Designing a minibinder for a Halanaerobium GNAT acetyltransferase

The target is an acetyltransferase (GNAT) family protein from Halanaerobium.

Target sequence: MMTAVSRQSKYTCRQGTLADAEEIHILMQQAFADYAKKKCEQNDQEKVINSALQEELEAVKEDLENNIVLVLSDGEQIIASLRLEEISDKRYLLKRFAVSPDYQNQGLGTMLFQQAVEKLKELNAHYLQLYSSLENEKLICFYQGLGFNCLETDHSKGYERGLWVKTIK

Starting binder sequence: MKITKKQFKELAKEVERHSDDLEILIFFDRAYRMAFEEGKEERLEEFFEENRELIGEEAIEFFKRLLN

Folding the sequences together gives this model.
């Protein structure tokens, strides 16, 4: 009982800094490489996955300097992260949401997301938005489960994706 | 014309001071994609003008002041 509680309490959410840039970059590479592997088993679109894998370290640093980056740590390493870009005072864009492949299916993504929602409430945000494929049923169910609704569709990237919006306030 | 992301954010903030309608959200999402993802930045002014009734005269004037 106490051991299980101690392991639960070892996960902490904090805002990332430039010192975290290389670790976040590695996390992105690991998470998207694992996604690419699983997508190939399901007839994936290679170009979409390659875009995420081609993110340079300097792009991570730019987000750390200009946007809100939240990380989840187990005390030794960053195991999940996401980024919130301010579109306006009331609207934020969620991007680069990833969980380490070794830690998936343990609710840690949801844990980090809930912390992002709390941060957005502190900022008096009204909406959180994201773009995600409408061709991937698991992603649709995942974002619906987090309280997002699809408001628009868009084909500008060569596949069908939705503008998903969650009301914060 | 060339609008920066900082200028776009300033414009969105000004419009959203008066309305947080989801129709406004969709409008700015479309404008953002035109400007920064689709290479259609030169059509932004026309797009804003076509939506004058939705976003209001002050938003049009603010947009023009940002870009001179």
């Amino acid at each position: 009982m106490m051991t299980a509680v101690s392991r639960q309490s070892k996960y902490t959410c904090r805002q990332g800094t430039l010192a975290d840039a290389e670790e976040i970059h590695i996390l992105m590479q690991q998470a998207f490489a694992d996604y690419a592997k699983k997508k190939c088993e399901q007839n994936d679109q290679e170009k979409v996955i390659n875009s995420a894998l081609q993110e340079e370290l300097e792009a991570v640093k730019e987000d750390l300097e200009n946007n809100i980056v939240l990380v989840l740590s187990d005390g030794e390493q960053i195991i999940a992260s996401l980024r919130l870009e301010e579109i306006s005072d009331k609207r934020y864009l969620l991007k680069r949401f990833a969980v380490s492949p070794d830690y998936q299916n343990q609710g840690l993504g949801t844990m980090l997301f809930q912390q992002a929602v709390e941060k957005l409430k502190e900022l008096n945000a009204h909406y959180l938005q994201l773009y995600s494929s409408l061709e991937n049923e698991k992603l649709i169910c995942f974002y619906q489960g987090l309280g997002f609704n699809c408001l628009e569709t868009d084909h500008s990237k060569g596949y069908e994706r939705g503008l998903w919006v969650k009301t914060i306030k | 014309m060339k609008i920066t992301k900082k200028q776009f954010k300033e414009l969105a903030k000004e419009v959203e001071r008066h309305s947080d309608d989801l129709e406004i959200l969709i409008f700015f999402d479309r404008a953002y994609r035109m400007a920064f993802e689709e290479g259609k930045e030169e059509r932004l002014e026309e797009f804003f003008e076509e939506n004058r009734e939705l976003i209001g005269e002050e938003a049009i004037e603010f947009f023009k002041r940002l870009l001179n």

All structures and binding changes here are computed predictions, not laboratory measurements.

What do Arg30Pro and Arg33Pro do to the starting binder, the first parent? Computed binding goes down. These arginines in the binder's second helix form salt bridges with target Glu152 and Asp154, respectively. Proline removes the charges and probably disrupts the helix, and the variant has no reliable placement on the target.

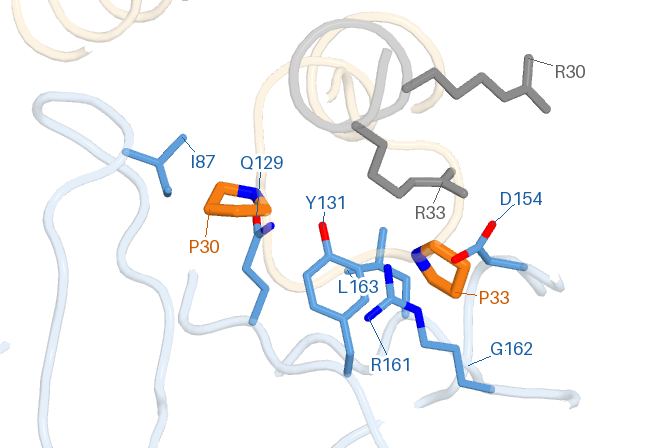
Arg30Pro and Arg33Pro overlaid on the parent's pose near target Tyr131 and Asp154, with old side chains gray, new ones orange and target residues blue. Only one of the repeated predictions is pictured each time, with dashes for its possible hydrogen bonds; some don't hold up in repeat predictions, and the text doesn't count them.

How does the binder fare with Lys5Asn and Ala12Glu? Predicted binding is about the same, though the variant's pose is uncertain. In the first helix, Lys5 has no lasting target contact and Ala12 only grazes target Arg91, so there may be little to lose. The parent stays.

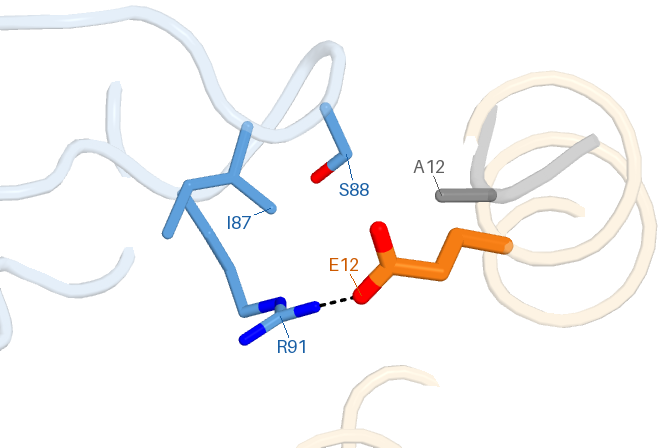
Ala12Glu near target Ile87, Ser88 and Arg91.

What about Ala12Val with Glu16Asp? The pair is predicted to destabilize the complex. Binder Glu16 hydrogen-bonds to target Ser88 and Lys90 and forms a salt bridge with Arg91. The shorter aspartate may not reach as well, or valine may strain the helix, but no clear pose emerges to settle it.

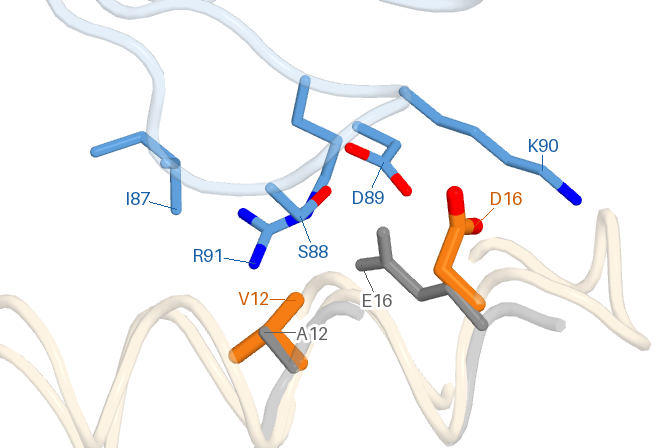
Ala12Val and Glu16Asp overlaid on the parent's pose near target Ser88, Lys90 and Arg91.

What happens with Asp29Phe? This variant underperforms in silico. Asp29, in the second helix, hydrogen-bonds to target Tyr131 and lies against Leu163. Phenylalanine cannot make that bond, a possible reason the variant finds no dependable pose.

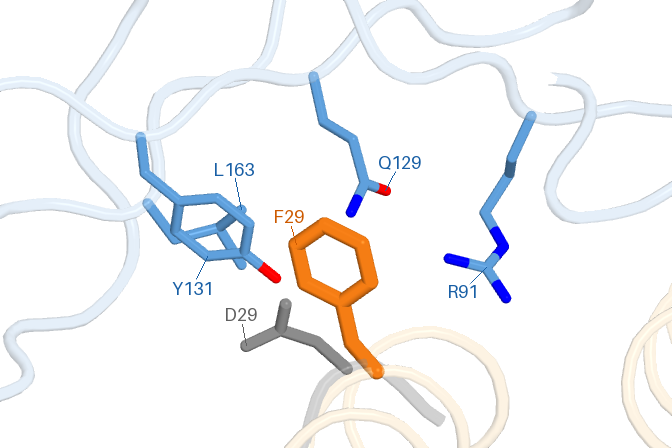
Asp29Phe overlaid on the parent's pose near target Tyr131 and Leu163.

How do Lys9Tyr and Leu22Tyr affect the design? The result is expected to be a weaker binder, with an uncertain pose. Binder Lys9 rests on target Glu86 and Ile87, and Leu22 on Tyr127 and Leu151. Either rigid ring might fit poorly where a more flexible side chain sat.

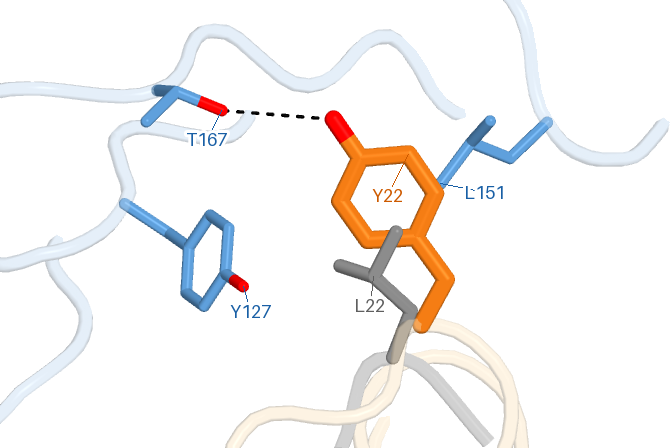
Leu22Tyr near target Tyr127 and Leu151.

What follows from Lys13Glu and Asp20Ser? Computed binding falls. Binder Lys13 pairs with target Glu86 and Asp89, which would probably repel a glutamate. Asp20, in the loop between the first two helices, hydrogen-bonds to target His126 and Tyr127. With no trustworthy pose, the two effects cannot be separated.

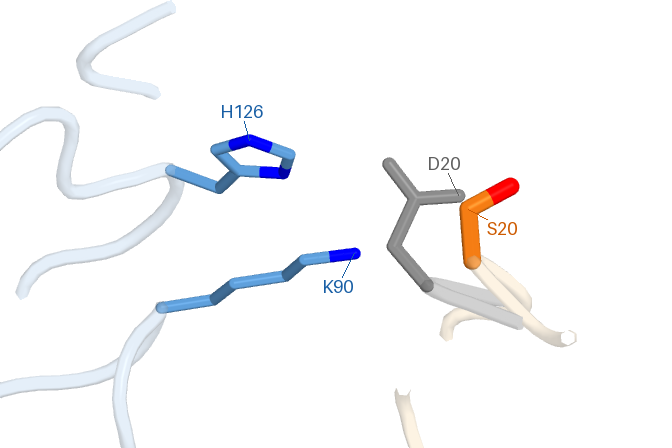
Asp20Ser overlaid on the parent's pose near target Lys90 and His126.

What does Arg30Tyr do? It is predicted to destabilize the complex, and its placement is unclear. Neutral tyrosine cannot replace the salt bridge to target Glu152, which suggests that positive charge is useful here.

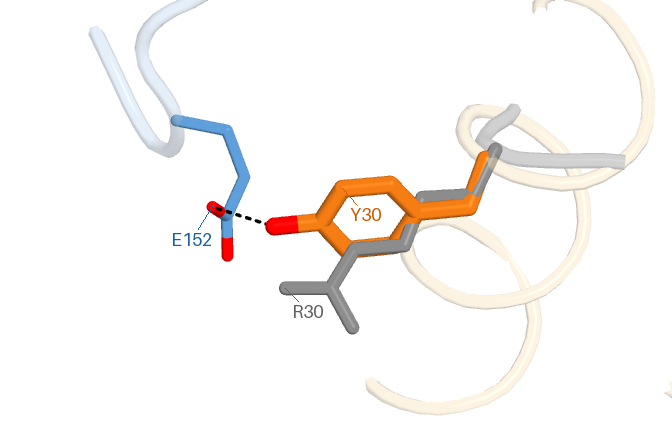
Arg30Tyr near target Glu152.

And Leu22Asn? The variant underperforms in silico and has no convincing pose. Leucine covers target Tyr127 and Leu151, a largely nonpolar patch that probably suits a small polar amide poorly.

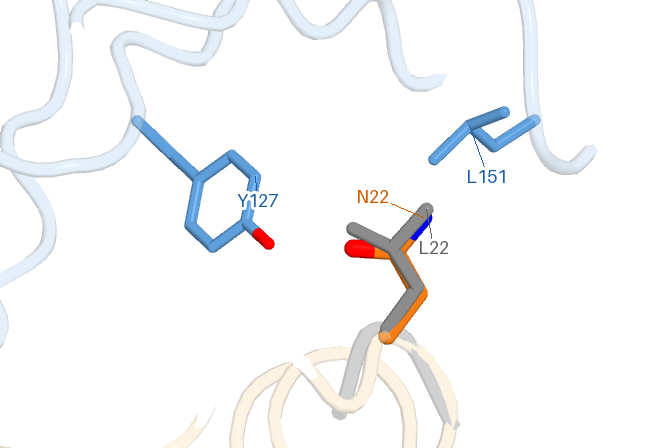
Leu22Asn overlaid on the parent's pose near target Tyr127 and Leu151.

What comes of Asp29Ser with Tyr32Glu? Computed binding goes up sharply, and this variant becomes the parent. Ser29 hydrogen-bonds to target Gln129, giving up the aspartate's contacts with Tyr131 and Leu163. Tyr32 had no persistent contact, whereas Glu32 forms a salt bridge with target Arg91. Binder Arg33 now also bonds to target Tyr131 and Glu152, while binder Ile26 leaves Glu152. Better pairing of charges may explain the gain, but neither substitution can be credited alone.

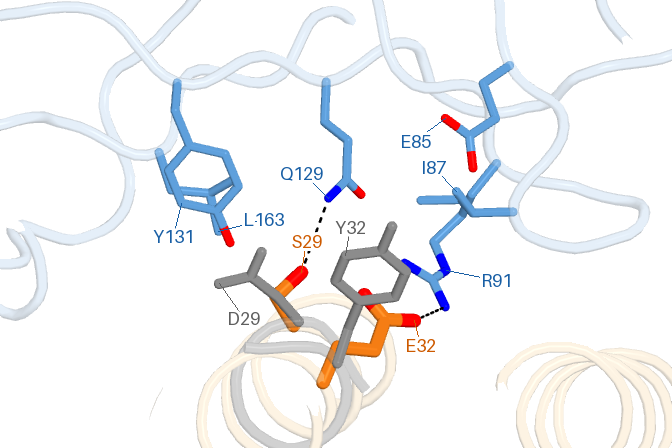
Asp29Ser and Tyr32Glu near target Arg91, Gln129 and Tyr131.

How does this parent respond to Glu16Gln and Glu37Asp? The variant is expected to be a much weaker binder, and its pose is unresolved. Binder Glu16 pairs with target Arg91, and Glu37, late in the second helix, with Arg161. Neutralizing one and shortening the other may compromise both salt bridges.

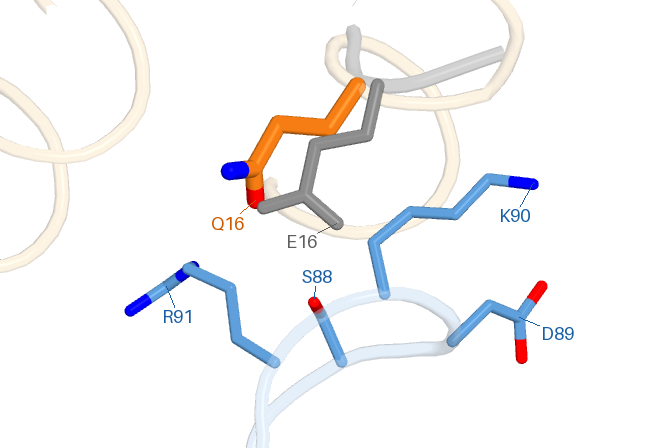
Glu16Gln overlaid on the parent's pose near target Ser88, Lys90 and Arg91.

What is the effect of Glu16Tyr? Computed binding drops steeply, leaving no reliable pose. Glutamate both hydrogen-bonds to target Ser88 and offsets the charge of Arg91. A bulky neutral ring seems unable to fill that double role.

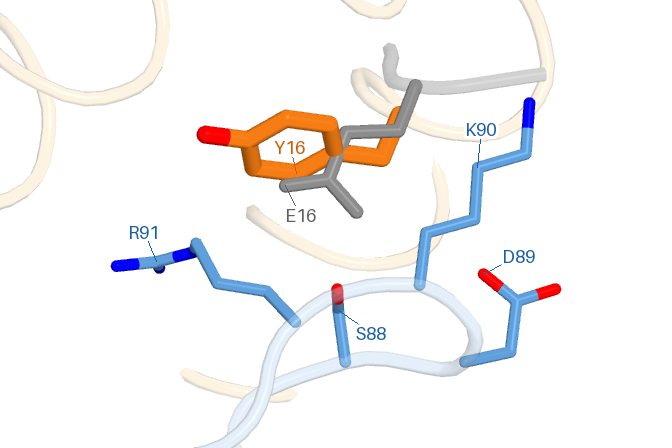
Glu16Tyr near target Ser88, Lys90 and Arg91.

Where does Arg33His lead? It is predicted to destabilize the complex greatly. Binder Arg33 bonds to target Tyr131, Glu152 and Asp154, despite the like charge of Arg161 nearby. Histidine is shorter and mostly uncharged, so it probably cannot span these partners, and the variant's placement is doubtful.

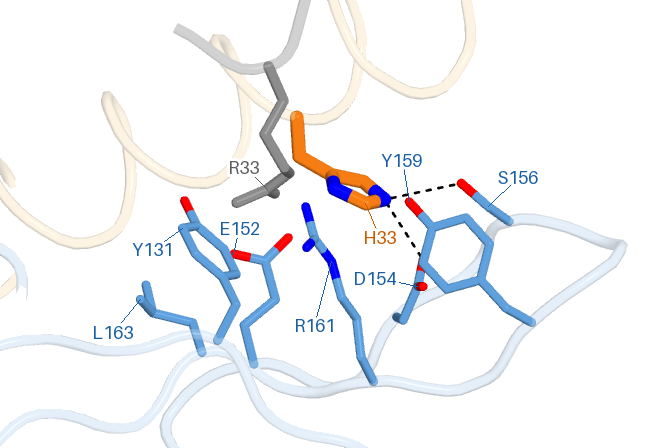
Arg33His near target Tyr131, Glu152 and Asp154.

What does Phe47Leu bring? Computed binding holds about level, and the parent is kept. Neither residue at this third-helix position makes steady contact with the target. Binder Arg30 loses some packing against target Glu152, at no evident cost.

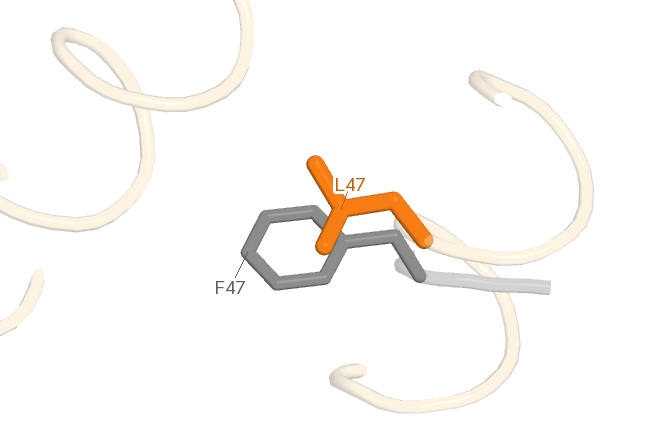
Phe47Leu, with no target residue close enough to be drawn.

How do Asp21Ser and Leu25Val fare? Together they outperform the parent in silico and are carried forward. Loop position 21 only brushes target Tyr127, before and after. Val25 keeps the leucine's packing against target Arg91 and Tyr127 but loses Val165. Binder Asp20 now bonds to Tyr127 through its side chain instead of its backbone. The loop may sit better, but the contacts do not clearly explain the gain.

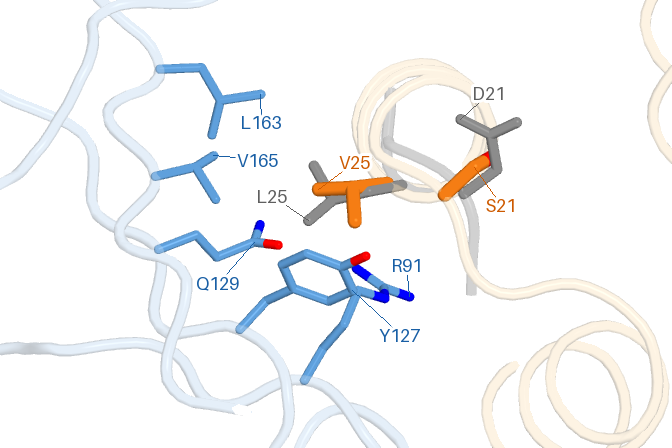
Asp21Ser and Leu25Val near target Arg91, Tyr127 and Val165.

What about Asp20Lys with Glu37Gly? This variant underperforms badly in silico, with no settled pose. Binder Asp20 hydrogen-bonds to target His126 and Tyr127, while Glu37 bonds to Ser156 and Arg161 and lies against Lys157. Reversing one charge and removing the other side chain probably disturbs both ends of the second helix.

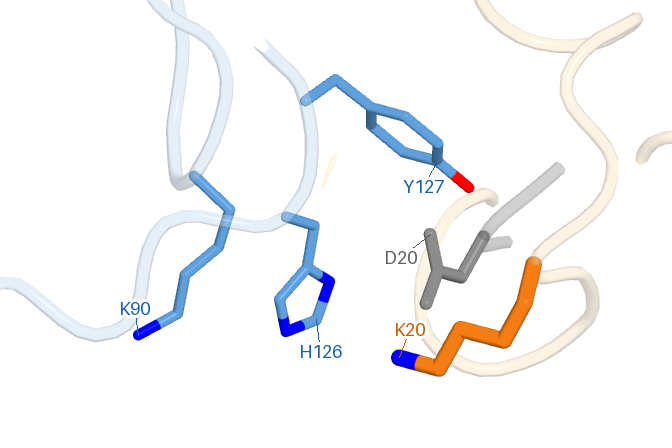
Asp20Lys near target Lys90, His126 and Tyr127.

What happens with Phe8Met? It is predicted to stabilize the complex and joins the parent. Neither side chain at this first-helix position has a lasting target contact, but binder Glu16 gains a hydrogen bond to the backbone of target Lys90. The effect is presumably indirect, perhaps a shift in how the helix sits.

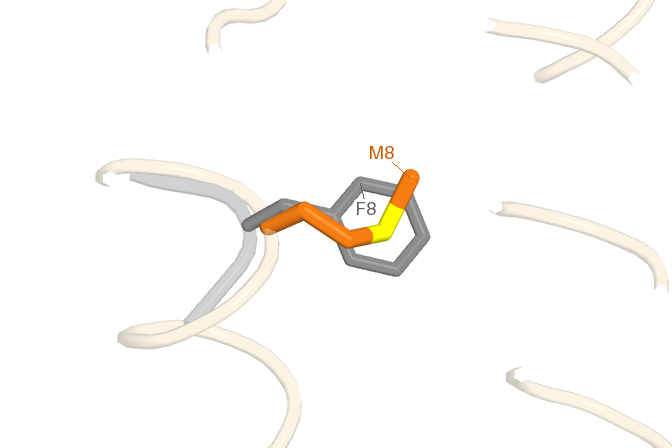
Phe8Met, with no target residue close enough to be drawn.

What does Ser29Tyr do? Predicted binding barely moves, so serine stays. Tyrosine trades the bond to target Gln129 for hydrogen bonds to Asp154 and Arg161 and packing that includes Tyr131 and Leu163. Binder Arg33 loses its hold on Tyr131, which may cancel the benefit. A ring evidently can fit here, so size alone is unlikely to explain Asp29Phe, although that variant had a different parent.

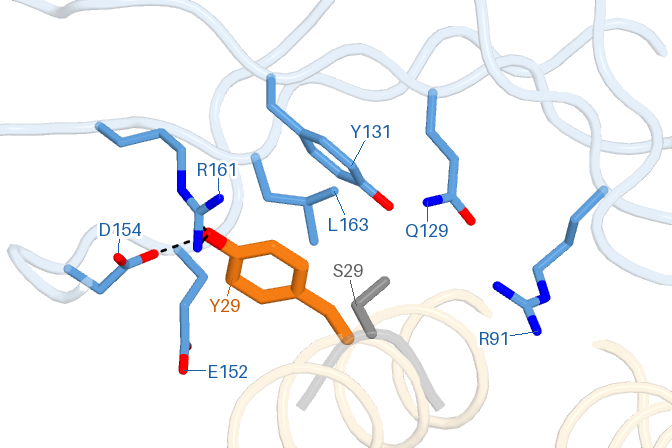
Ser29Tyr near target Gln129, Tyr131, Asp154 and Arg161.

And Lys2Arg with Lys13Arg? The variant performs like the parent in silico and is not adopted. Binder position 2 still has no steady contact, and Arg13 keeps the lysine's salt bridge to target Asp89. Binder Glu16, Arg33 and Glu37 shed some contacts without apparent penalty.

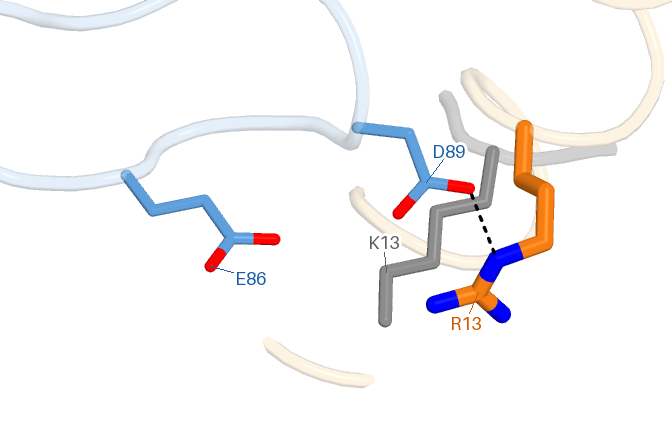
Lys13Arg near target Glu86 and Asp89.

Which design is best overall? It carries Phe8Met, Asp21Ser, Leu25Val, Asp29Ser and Tyr32Glu. It is expected to be a much stronger binder than the starting design, and its interface is predicted with confidence.

Final binder sequence: MKITKKQMKELAKEVERHSDSLEIVIFFSRAERMAFEEGKEERLEEFFEENRELIGEEAIEFFKRLLN

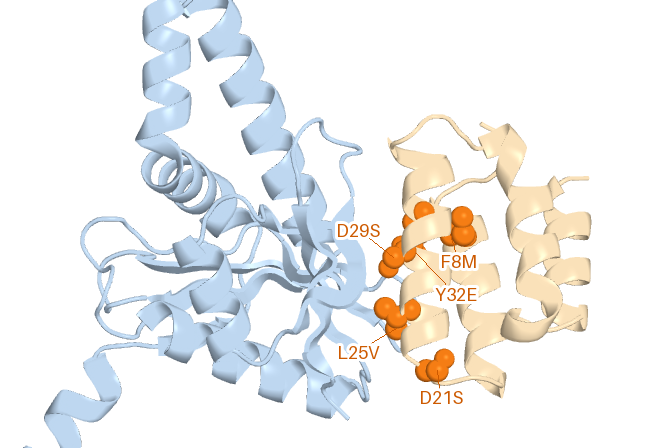
The final complex, with the target pale blue, the binder pale orange and side chains that differ from the start as orange spheres.

What does this target want from a binder? The predictions favor matched charges around a small nonpolar patch. Glu16 and Arg33 have the strongest support, since replacing either alone sharply lowers computed binding. Binder Glu16 and Glu32 pair with target Arg91, while binder Arg30 and Arg33 meet target Glu152 and Asp154. Evidence from paired substitutions also favors binder Glu37 at target Arg161, Asp20 at His126 and Tyr127, and lysine or arginine at position 13 facing Asp89.

On the nonpolar patch, the predictions favor binder Leu22 against target Tyr127 and Leu151, with Val25 alongside. Position 29 accepts serine or tyrosine, both able to hydrogen-bond, and methionine is preferred to phenylalanine at position 8. They disfavor prolines in the second helix, asparagine at position 22, and neutralizing, shortening or reversing the charged side chains that carry the interface.